# Reading a nanobody interface on elongation factor P

An arginine projects from a strand of elongation factor P from Maritimibacter sp., placing a positive charge beside a patch of tyrosine and leucine side chains. This surface is our target, and the binder is a nanobody of 119 residues.

Target sequence: MRTILIANERYRTTAGSLAAVFALLAPGAALADRIDGAWCAPDGTQRVTIDGPEITLGSGTVVTGQYTRHEFLYTAPEGASDAGTEIYMRQLGEQDVDVYRDTDPPERWHRCQAVVS

Starting nanobody: QVQLVESGGGLVQAGGSLRLSCAASGIIFSIIAMGWYRQAPGKERELVAGITLRFSIKYYADSVKGRFTISRDNAKNTVYLQMNSLKPEDTAVYYCAAETWSISSYDYWGQGTQVTVSS

All structures here are modeled, and every effect on binding is an estimate that no experiment has tested. Numbering runs sequentially along each chain and follows no antibody scheme.

At the start, the binder's Ile32, in the CDR1 loop, and Glu99, in CDR3, meet that arginine, the target's Arg90. CDR2 covers the target's Leu73, Tyr88 and Tyr100. Each mutant is made from, and compared with, the parent sequence, meaning the best design so far. Substitutions are always in the binder.

## 1. Isoleucine 32 to alanine, phenylalanine 55 to tyrosine

Ile32 rests against the target's Arg90, and Phe55 against its Gln66, Glu71, Leu73 and Tyr88. In the prediction, this mutant looks like a far worse binder than the parent sequence. No reliable bound arrangement emerges. Alanine removes nonpolar bulk and tyrosine adds a hydroxyl that is costly to bury, so either could be responsible.

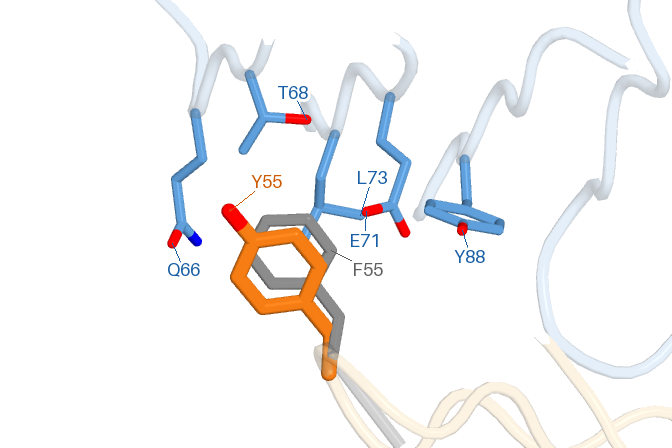
Phenylalanine 55 to tyrosine, with the old side chain gray, the new one orange, and the target's Gln66, Glu71, Leu73 and Tyr88 blue. In every panel, a dashed line is a polar contact in that particular model; a bond that most other predictions lack is treated as absent in the text.

## 2. Phenylalanine 55 to leucine, tyrosine 59 to tryptophan

Phe55 covers the target's Leu73 and Tyr88, while Tyr59 lies against its Tyr100, Pro105 and Pro106. Set against the parent sequence, the mutant is predicted to bind much more weakly. Its placement is uncertain. Leucine lacks a flat ring, and tryptophan may be too broad for the space beside the prolines.

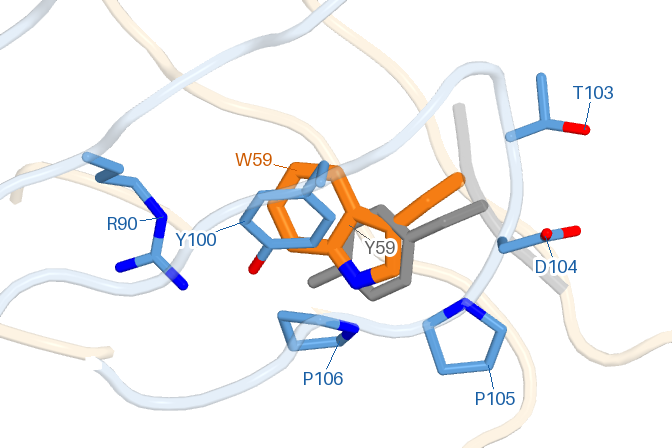
Tyrosine 59 to tryptophan, beside the target's Tyr100, Pro105 and Pro106.

## 3. Serine 104 to glycine, tyrosine 106 to proline

Neither of these CDR3 residues has a lasting contact with the target. Checked in silico, the pair looks like an upgrade, and both substitutions enter the parent sequence.

The backbone of Gly104 now hydrogen bonds to the target's Arg108, while Pro106 makes no persistent contact. Glycine permits unusual backbone angles and proline restricts them, so together they may favor a loop shape that suits the target. Their separate shares are unknown.

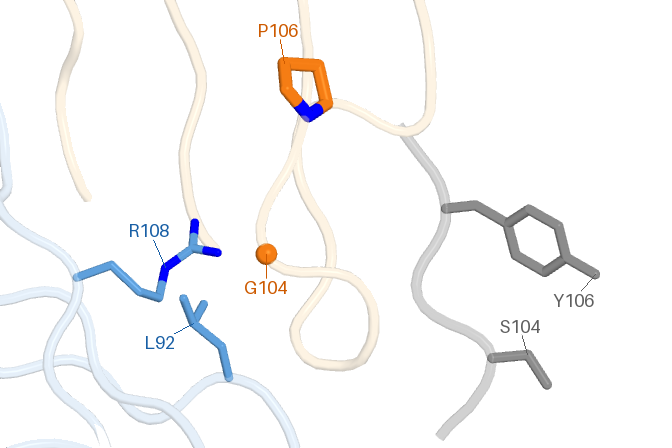
Serine 104 to glycine and tyrosine 106 to proline, with the target's Leu92 and Arg108.

## 4. Arginine 54 to histidine, tyrosine 59 to glycine

Arg54 touches the target's Thr68 and forms a salt bridge with its Glu71, and Tyr59 covers its Tyr100, Pro105 and Pro106. The computed verdict is strongly destabilizing for binding, with no dependable complex. Histidine is shorter and mostly uncharged, and glycine has no side chain, so both patches probably suffer.

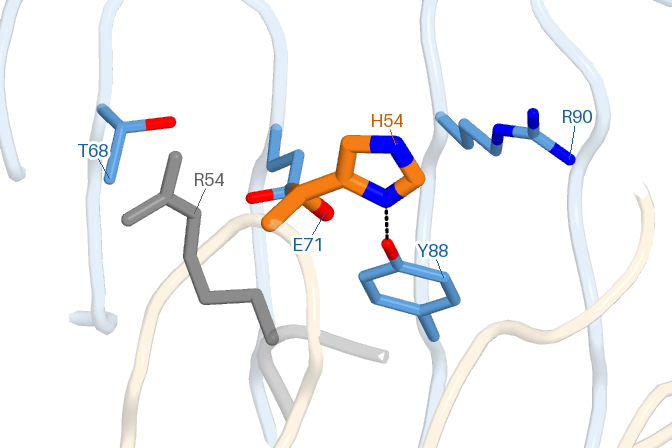
Arginine 54 to histidine, near the target's Thr68 and Glu71.

## 5. Phenylalanine 55 to tyrosine, glycine 104 to proline

Phe55 sits on the target's Leu73 and Tyr88, and the Gly104 backbone bonds to its Arg108. As modeled, the mutant looks like a much poorer binder than the parent sequence. It cannot be placed with confidence. Proline has neither glycine's flexibility nor its amide hydrogen and may distort CDR3, though the tyrosine could also contribute.

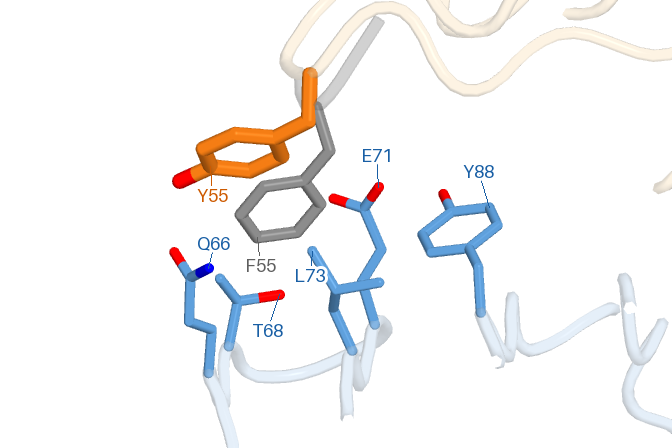
Phenylalanine 55 to tyrosine, among the target's Gln66, Glu71, Leu73 and Tyr88.

## 6. Arginine 54 to proline, phenylalanine 55 to tyrosine

These CDR2 neighbors both touch the target's Glu71, Arg54 through a salt bridge. Compared with the parent sequence, the mutant is expected to be a far weaker binder. Its contacts cannot be read reliably. Proline removes the positive charge and may also bend the loop that presents the aromatic ring next door.

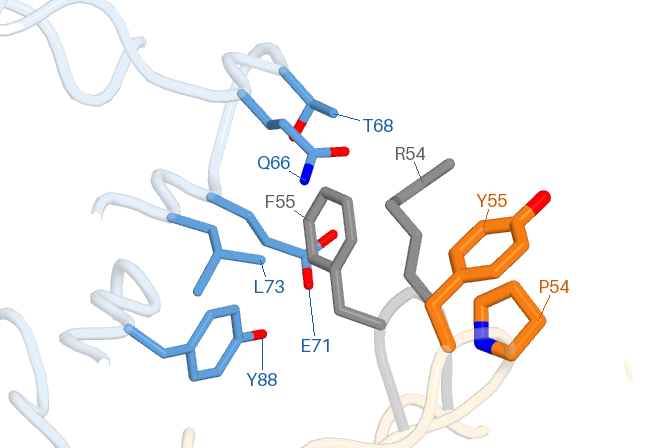
Arginine 54 to proline and phenylalanine 55 to tyrosine, with the target's Thr68, Glu71 and Tyr88.

## 7. Phenylalanine 55 to tyrosine, glycine 104 to serine

Phe55 contacts the target's Gln66, Glu71, Leu73 and Tyr88, and Gly104, here reverting to its original residue, bonds to the target's Arg108. The in silico check points to a large downgrade.

Tyr55 keeps the same partners, Ser104 loses the hydrogen bond, and the binder's Trp101 gains contact with the target's Glu71. The tyrosine can therefore be accommodated in the model. The cost may lie in burying its hydroxyl, in the lost bond, or in both.

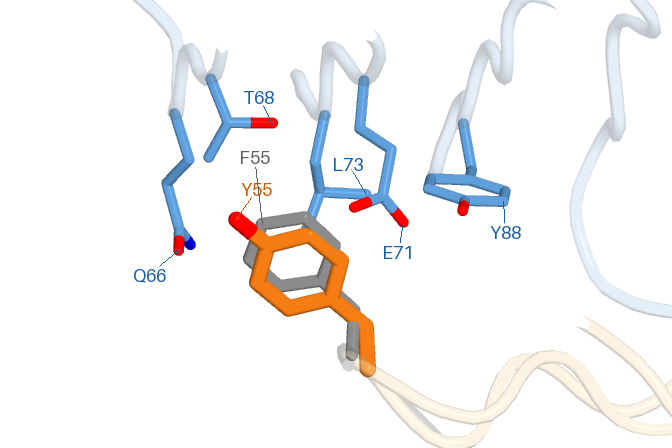
Phenylalanine 55 to tyrosine, shown with the target's Gln66, Glu71, Leu73 and Tyr88.

## 8. Isoleucine 57 to valine, tyrosine 59 to arginine

Ile57 leans on the target's Leu73 and Tyr88, and Tyr59 on its Tyr100, Pro105 and Pro106. The change is predicted to destabilize binding severely.

Val57 retains its partners. Arg59 still touches the target's Tyr100 but leaves the prolines, hydrogen bonding to the target backbone at Thr103 and Asp104. The binder shifts: its Leu47 leaves the target's Pro105, and its Tyr60 loses a backbone hydrogen bond to the target's Thr103. New contacts, including extra packing by the binder's Phe55 and Glu99, apparently do not repay these losses.

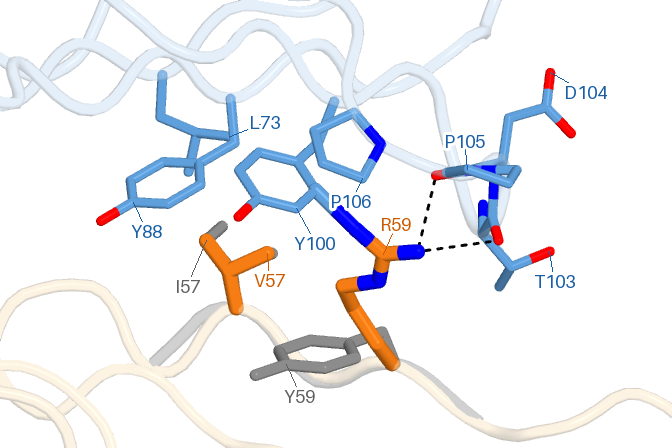
Isoleucine 57 to valine and tyrosine 59 to arginine, with the target's Tyr88, Tyr100, Thr103 and Asp104.

## 9. Threonine 52 to tyrosine, phenylalanine 55 to leucine

Thr52 and Phe55 both press against the target's Tyr88. The modeled mutant looks far worse at binding than the parent sequence, and it finds no convincing position. A large ring at 52 may crowd the interface, while leucine at 55 may cover its patch less fully.

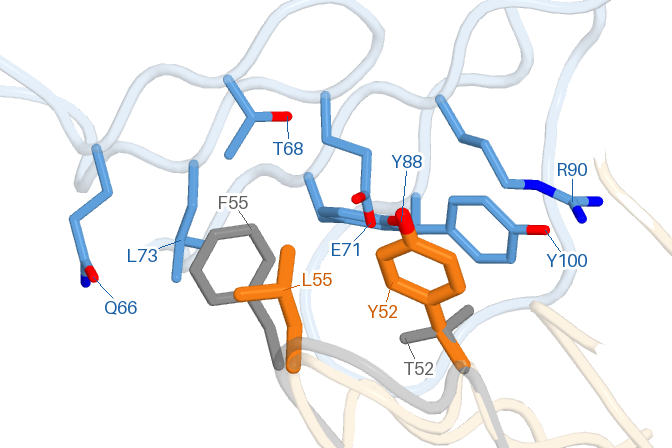
Threonine 52 to tyrosine and phenylalanine 55 to leucine, near the target's Leu73, Tyr88 and Tyr100.

## 10. Arginine 54 to valine, phenylalanine 55 to leucine

Arg54 pairs with the target's Glu71, and Phe55 spans its Glu71, Leu73 and Tyr88. Next to the parent sequence, this is a much weaker binder by prediction. The bound geometry is unresolved. Nonpolar character alone seems insufficient to replace a charge and an aromatic ring together.

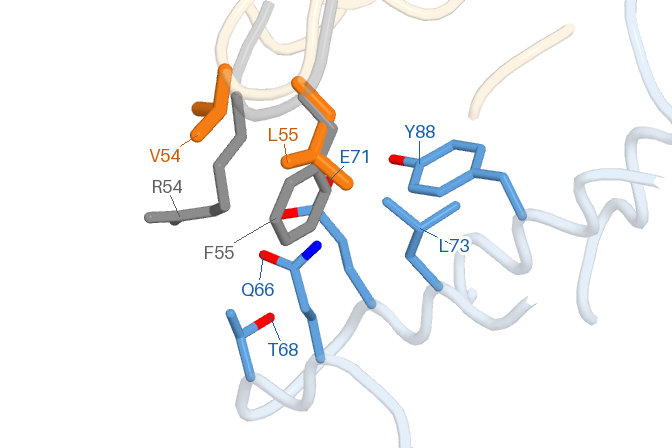
Arginine 54 to valine and phenylalanine 55 to leucine, beside the target's Glu71, Leu73 and Tyr88.

## 11. Arginine 54 to asparagine, tryptophan 101 to serine

Arg54 bridges to the target's Glu71. Trp101 touches the target's Asp33, His70, Gln91 and Gly93, and hydrogen bonds to that histidine. Computation suggests a steep downgrade and gives no trustworthy complex. Losing a salt bridge and a broad packing surface at once is a plausible cause.

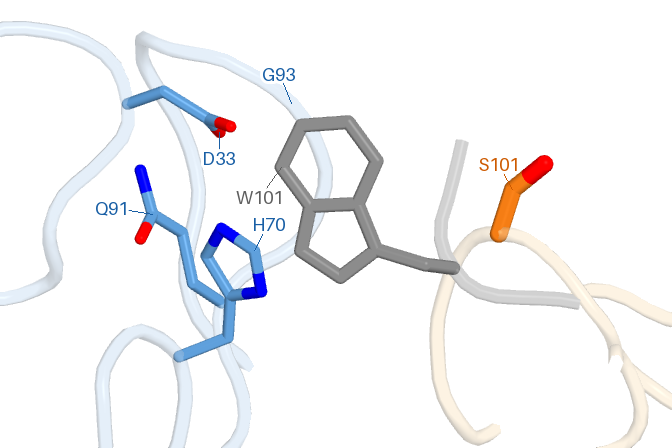
Tryptophan 101 to serine, with the target's Asp33, His70, Gln91 and Gly93.

## 12. Isoleucine 32 to valine, threonine 52 to aspartate

Ile32 contacts the target's Arg90, and Thr52 its Tyr88. The modeled effect on binding is heavily destabilizing, and the binder's placement is in doubt. Valine trims only one carbon, whereas aspartate puts a charge against an aromatic ring. Stripping water from that charge may be expensive, but the two effects are not separated.

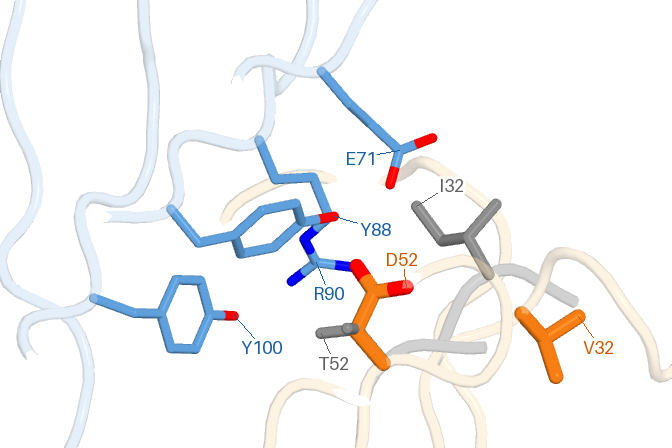
Isoleucine 32 to valine and threonine 52 to aspartate, near the target's Tyr88 and Arg90.

## 13. Isoleucine 32 to tyrosine, tryptophan 101 to tyrosine

Ile32 lies on the target's Arg90, and Trp101 reaches its His70 and Gln91. This mutant looks, in the model, like a far poorer binder than the parent sequence. No clear binding mode appears. Tyrosine may be too bulky at 32 and unable to reproduce tryptophan's contacts at 101.

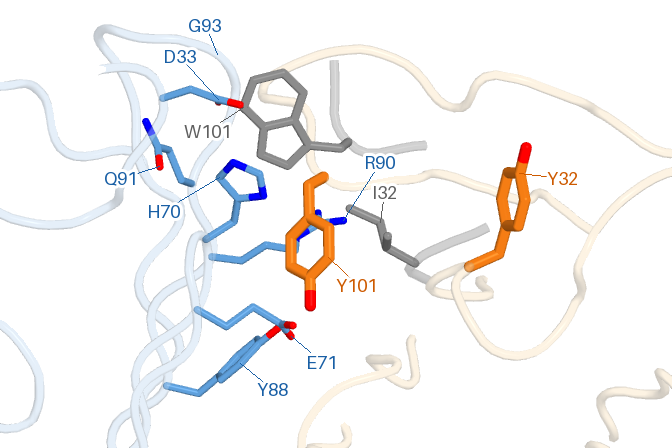
Isoleucine 32 to tyrosine and tryptophan 101 to tyrosine, with the target's His70, Arg90 and Gln91.

## 14. Isoleucine 57 to glutamate, glutamate 99 to serine

Ile57 covers the target's Leu73 and Tyr88, and Glu99 forms a salt bridge with its Arg90. Predicted binding is much weaker than for the parent sequence, with no credible complex to inspect. Glutamate at 57 would bring charge onto a nonpolar patch near the target's Glu86, and serine cannot replace the salt bridge.

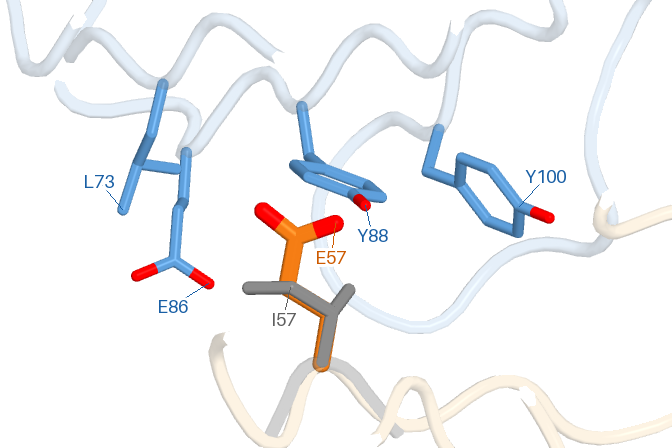
Isoleucine 57 to glutamate, beside the target's Leu73, Glu86, Tyr88 and Tyr100.

## 15. Isoleucine 57 to glutamate, glutamate 99 to alanine

The same contacts are involved: Ile57 with the target's Leu73 and Tyr88, and Glu99 with its Arg90. In silico this is another major downgrade, again without a reliable placement. Serine and alanine fare alike, which suggests that the trouble is the charge added at 57, the charge removed at 99, or both.

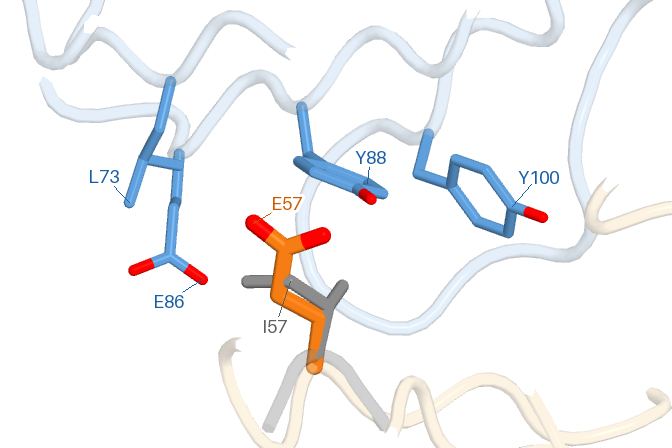
Isoleucine 57 to glutamate, among the target's Leu73, Glu86, Tyr88 and Tyr100.

## 16. Phenylalanine 55 to tryptophan, tyrosine 59 to threonine

Phe55 meets the target around Leu73 and Tyr88, and Tyr59 meets it around Tyr100 and Pro105. The predicted verdict is sharply destabilizing for binding. The new contacts are uncertain, but tryptophan may overfill one patch while threonine leaves the other uncovered.

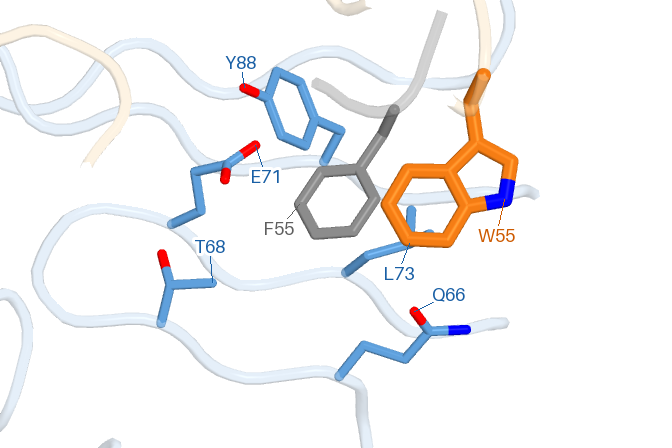
Phenylalanine 55 to tryptophan, with the target's Gln66, Glu71, Leu73 and Tyr88.

## 17. Arginine 54 to lysine, isoleucine 57 to phenylalanine

Arg54 touches the target's Thr68 and Glu71, and Ile57 its Leu73 and Tyr88. By computation, the mutant looks like a much worse binder than the parent sequence.

Lys54 keeps the salt bridge but loses the target's Thr68. Phe57 keeps the old partners and adds the target's Glu86, Tyr100 and Asp102. Elsewhere, the binder's Tyr59 leaves the target's Pro105 and Pro106, and the binder's Trp101 stops packing against the target's His70. The local contacts do not explain so large a drop, though the bigger ring may displace its neighbors.

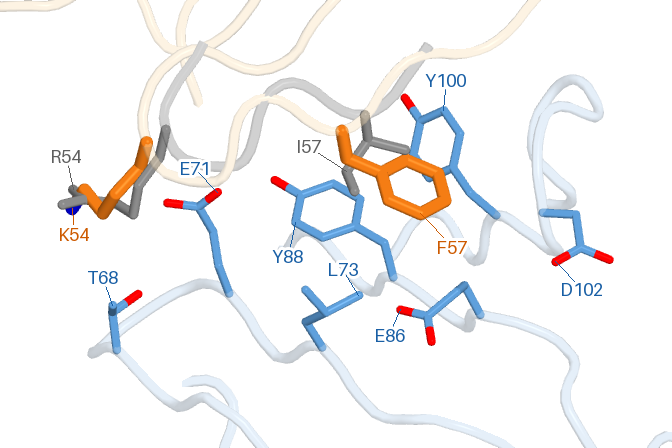
Arginine 54 to lysine and isoleucine 57 to phenylalanine, near the target's Glu71, Tyr88 and Tyr100.

## 18. Alanine 33 to glutamate, isoleucine 103 to valine

Ala33, in CDR1, only grazes the target's Arg90, and Ile103, in CDR3, has no consistent contact. Set against the parent sequence, the mutant is predicted to be a stronger binder, and both substitutions are kept.

Glu33 forms salt bridges with the target's Arg10 and Arg90 and a hydrogen bond to its Tyr100. Val103 just brushes the target's Leu92 and Arg108. The binder shifts, bringing its Tyr37, Leu47 and Thr52 against the target's Glu9, Arg10 and Tyr100, respectively. Its Arg54 and Trp101 give up packing against the target's Thr68 and His70. A carboxylate between two arginines is an attractive explanation, although no mutant separates it from the valine.

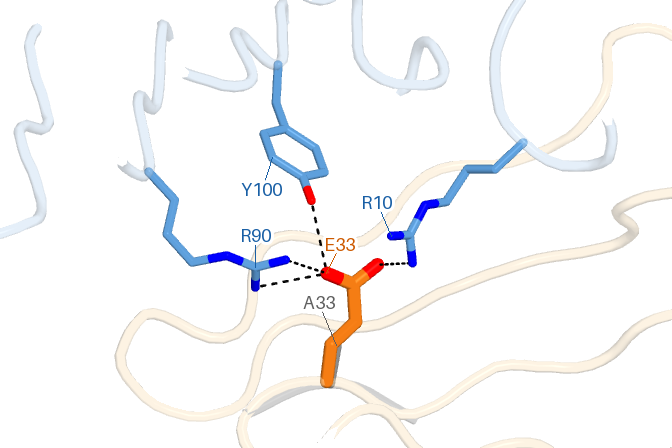
Alanine 33 to glutamate, with the target's Arg10, Arg90 and Tyr100.

## What this target wants

The best design overall is mutant 18, which carries Glu33, Val103, Gly104 and Pro106. It is predicted to bind far better than the starting nanobody, and its interface is modeled with confidence.

Final sequence: QVQLVESGGGLVQAGGSLRLSCAASGIIFSIIEMGWYRQAPGKERELVAGITLRFSIKYYADSVKGRFTISRDNAKNTVYLQMNSLKPEDTAVYYCAAETWSVGSPDYWGQGTQVTVSS

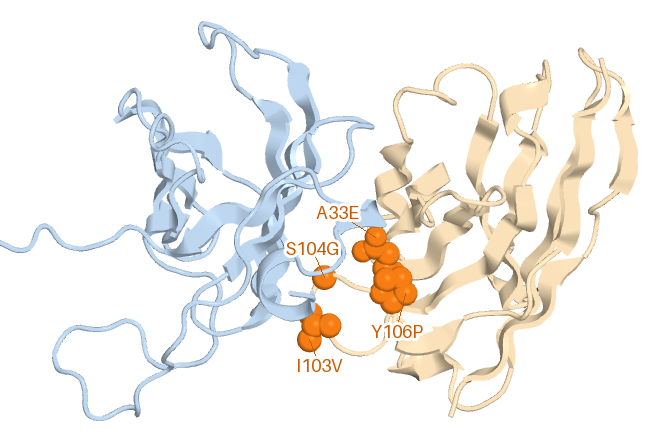
The whole final complex, with the target pale blue, the binder pale orange, and side chains that differ from the start as orange spheres.

The predictions favor acidic side chains at binder positions 33 and 99, facing the target's Arg10 and Arg90. They also favor glycine at 104 together with proline at 106. In the final complex, the Gly104 backbone bonds to the target's Arg10 and Tyr11. The framework helps too, pairing its Arg45 and Lys65 with the target's Glu9 and Asp104.

In CDR2, the models prefer the original residues: arginine at 54 for the target's Glu71, phenylalanine at 55 for its Leu73 and Tyr88, a compact threonine at 52 and nonpolar isoleucine at 57 for its Tyr88 and Tyr100, and tyrosine at 59 for the target loop around Pro105.

Every mutant that alters CDR2 or the binder's Ile32, Glu99 or Trp101 is predicted to bind far worse, although paired substitutions leave individual blame uncertain. The predictions thus argue against placing acidic residues on the target's Tyr88 patch, resizing the binder's aromatic rings, or removing salt bridges. They favor preserving that core and adding contacts from positions that previously did little at the interface.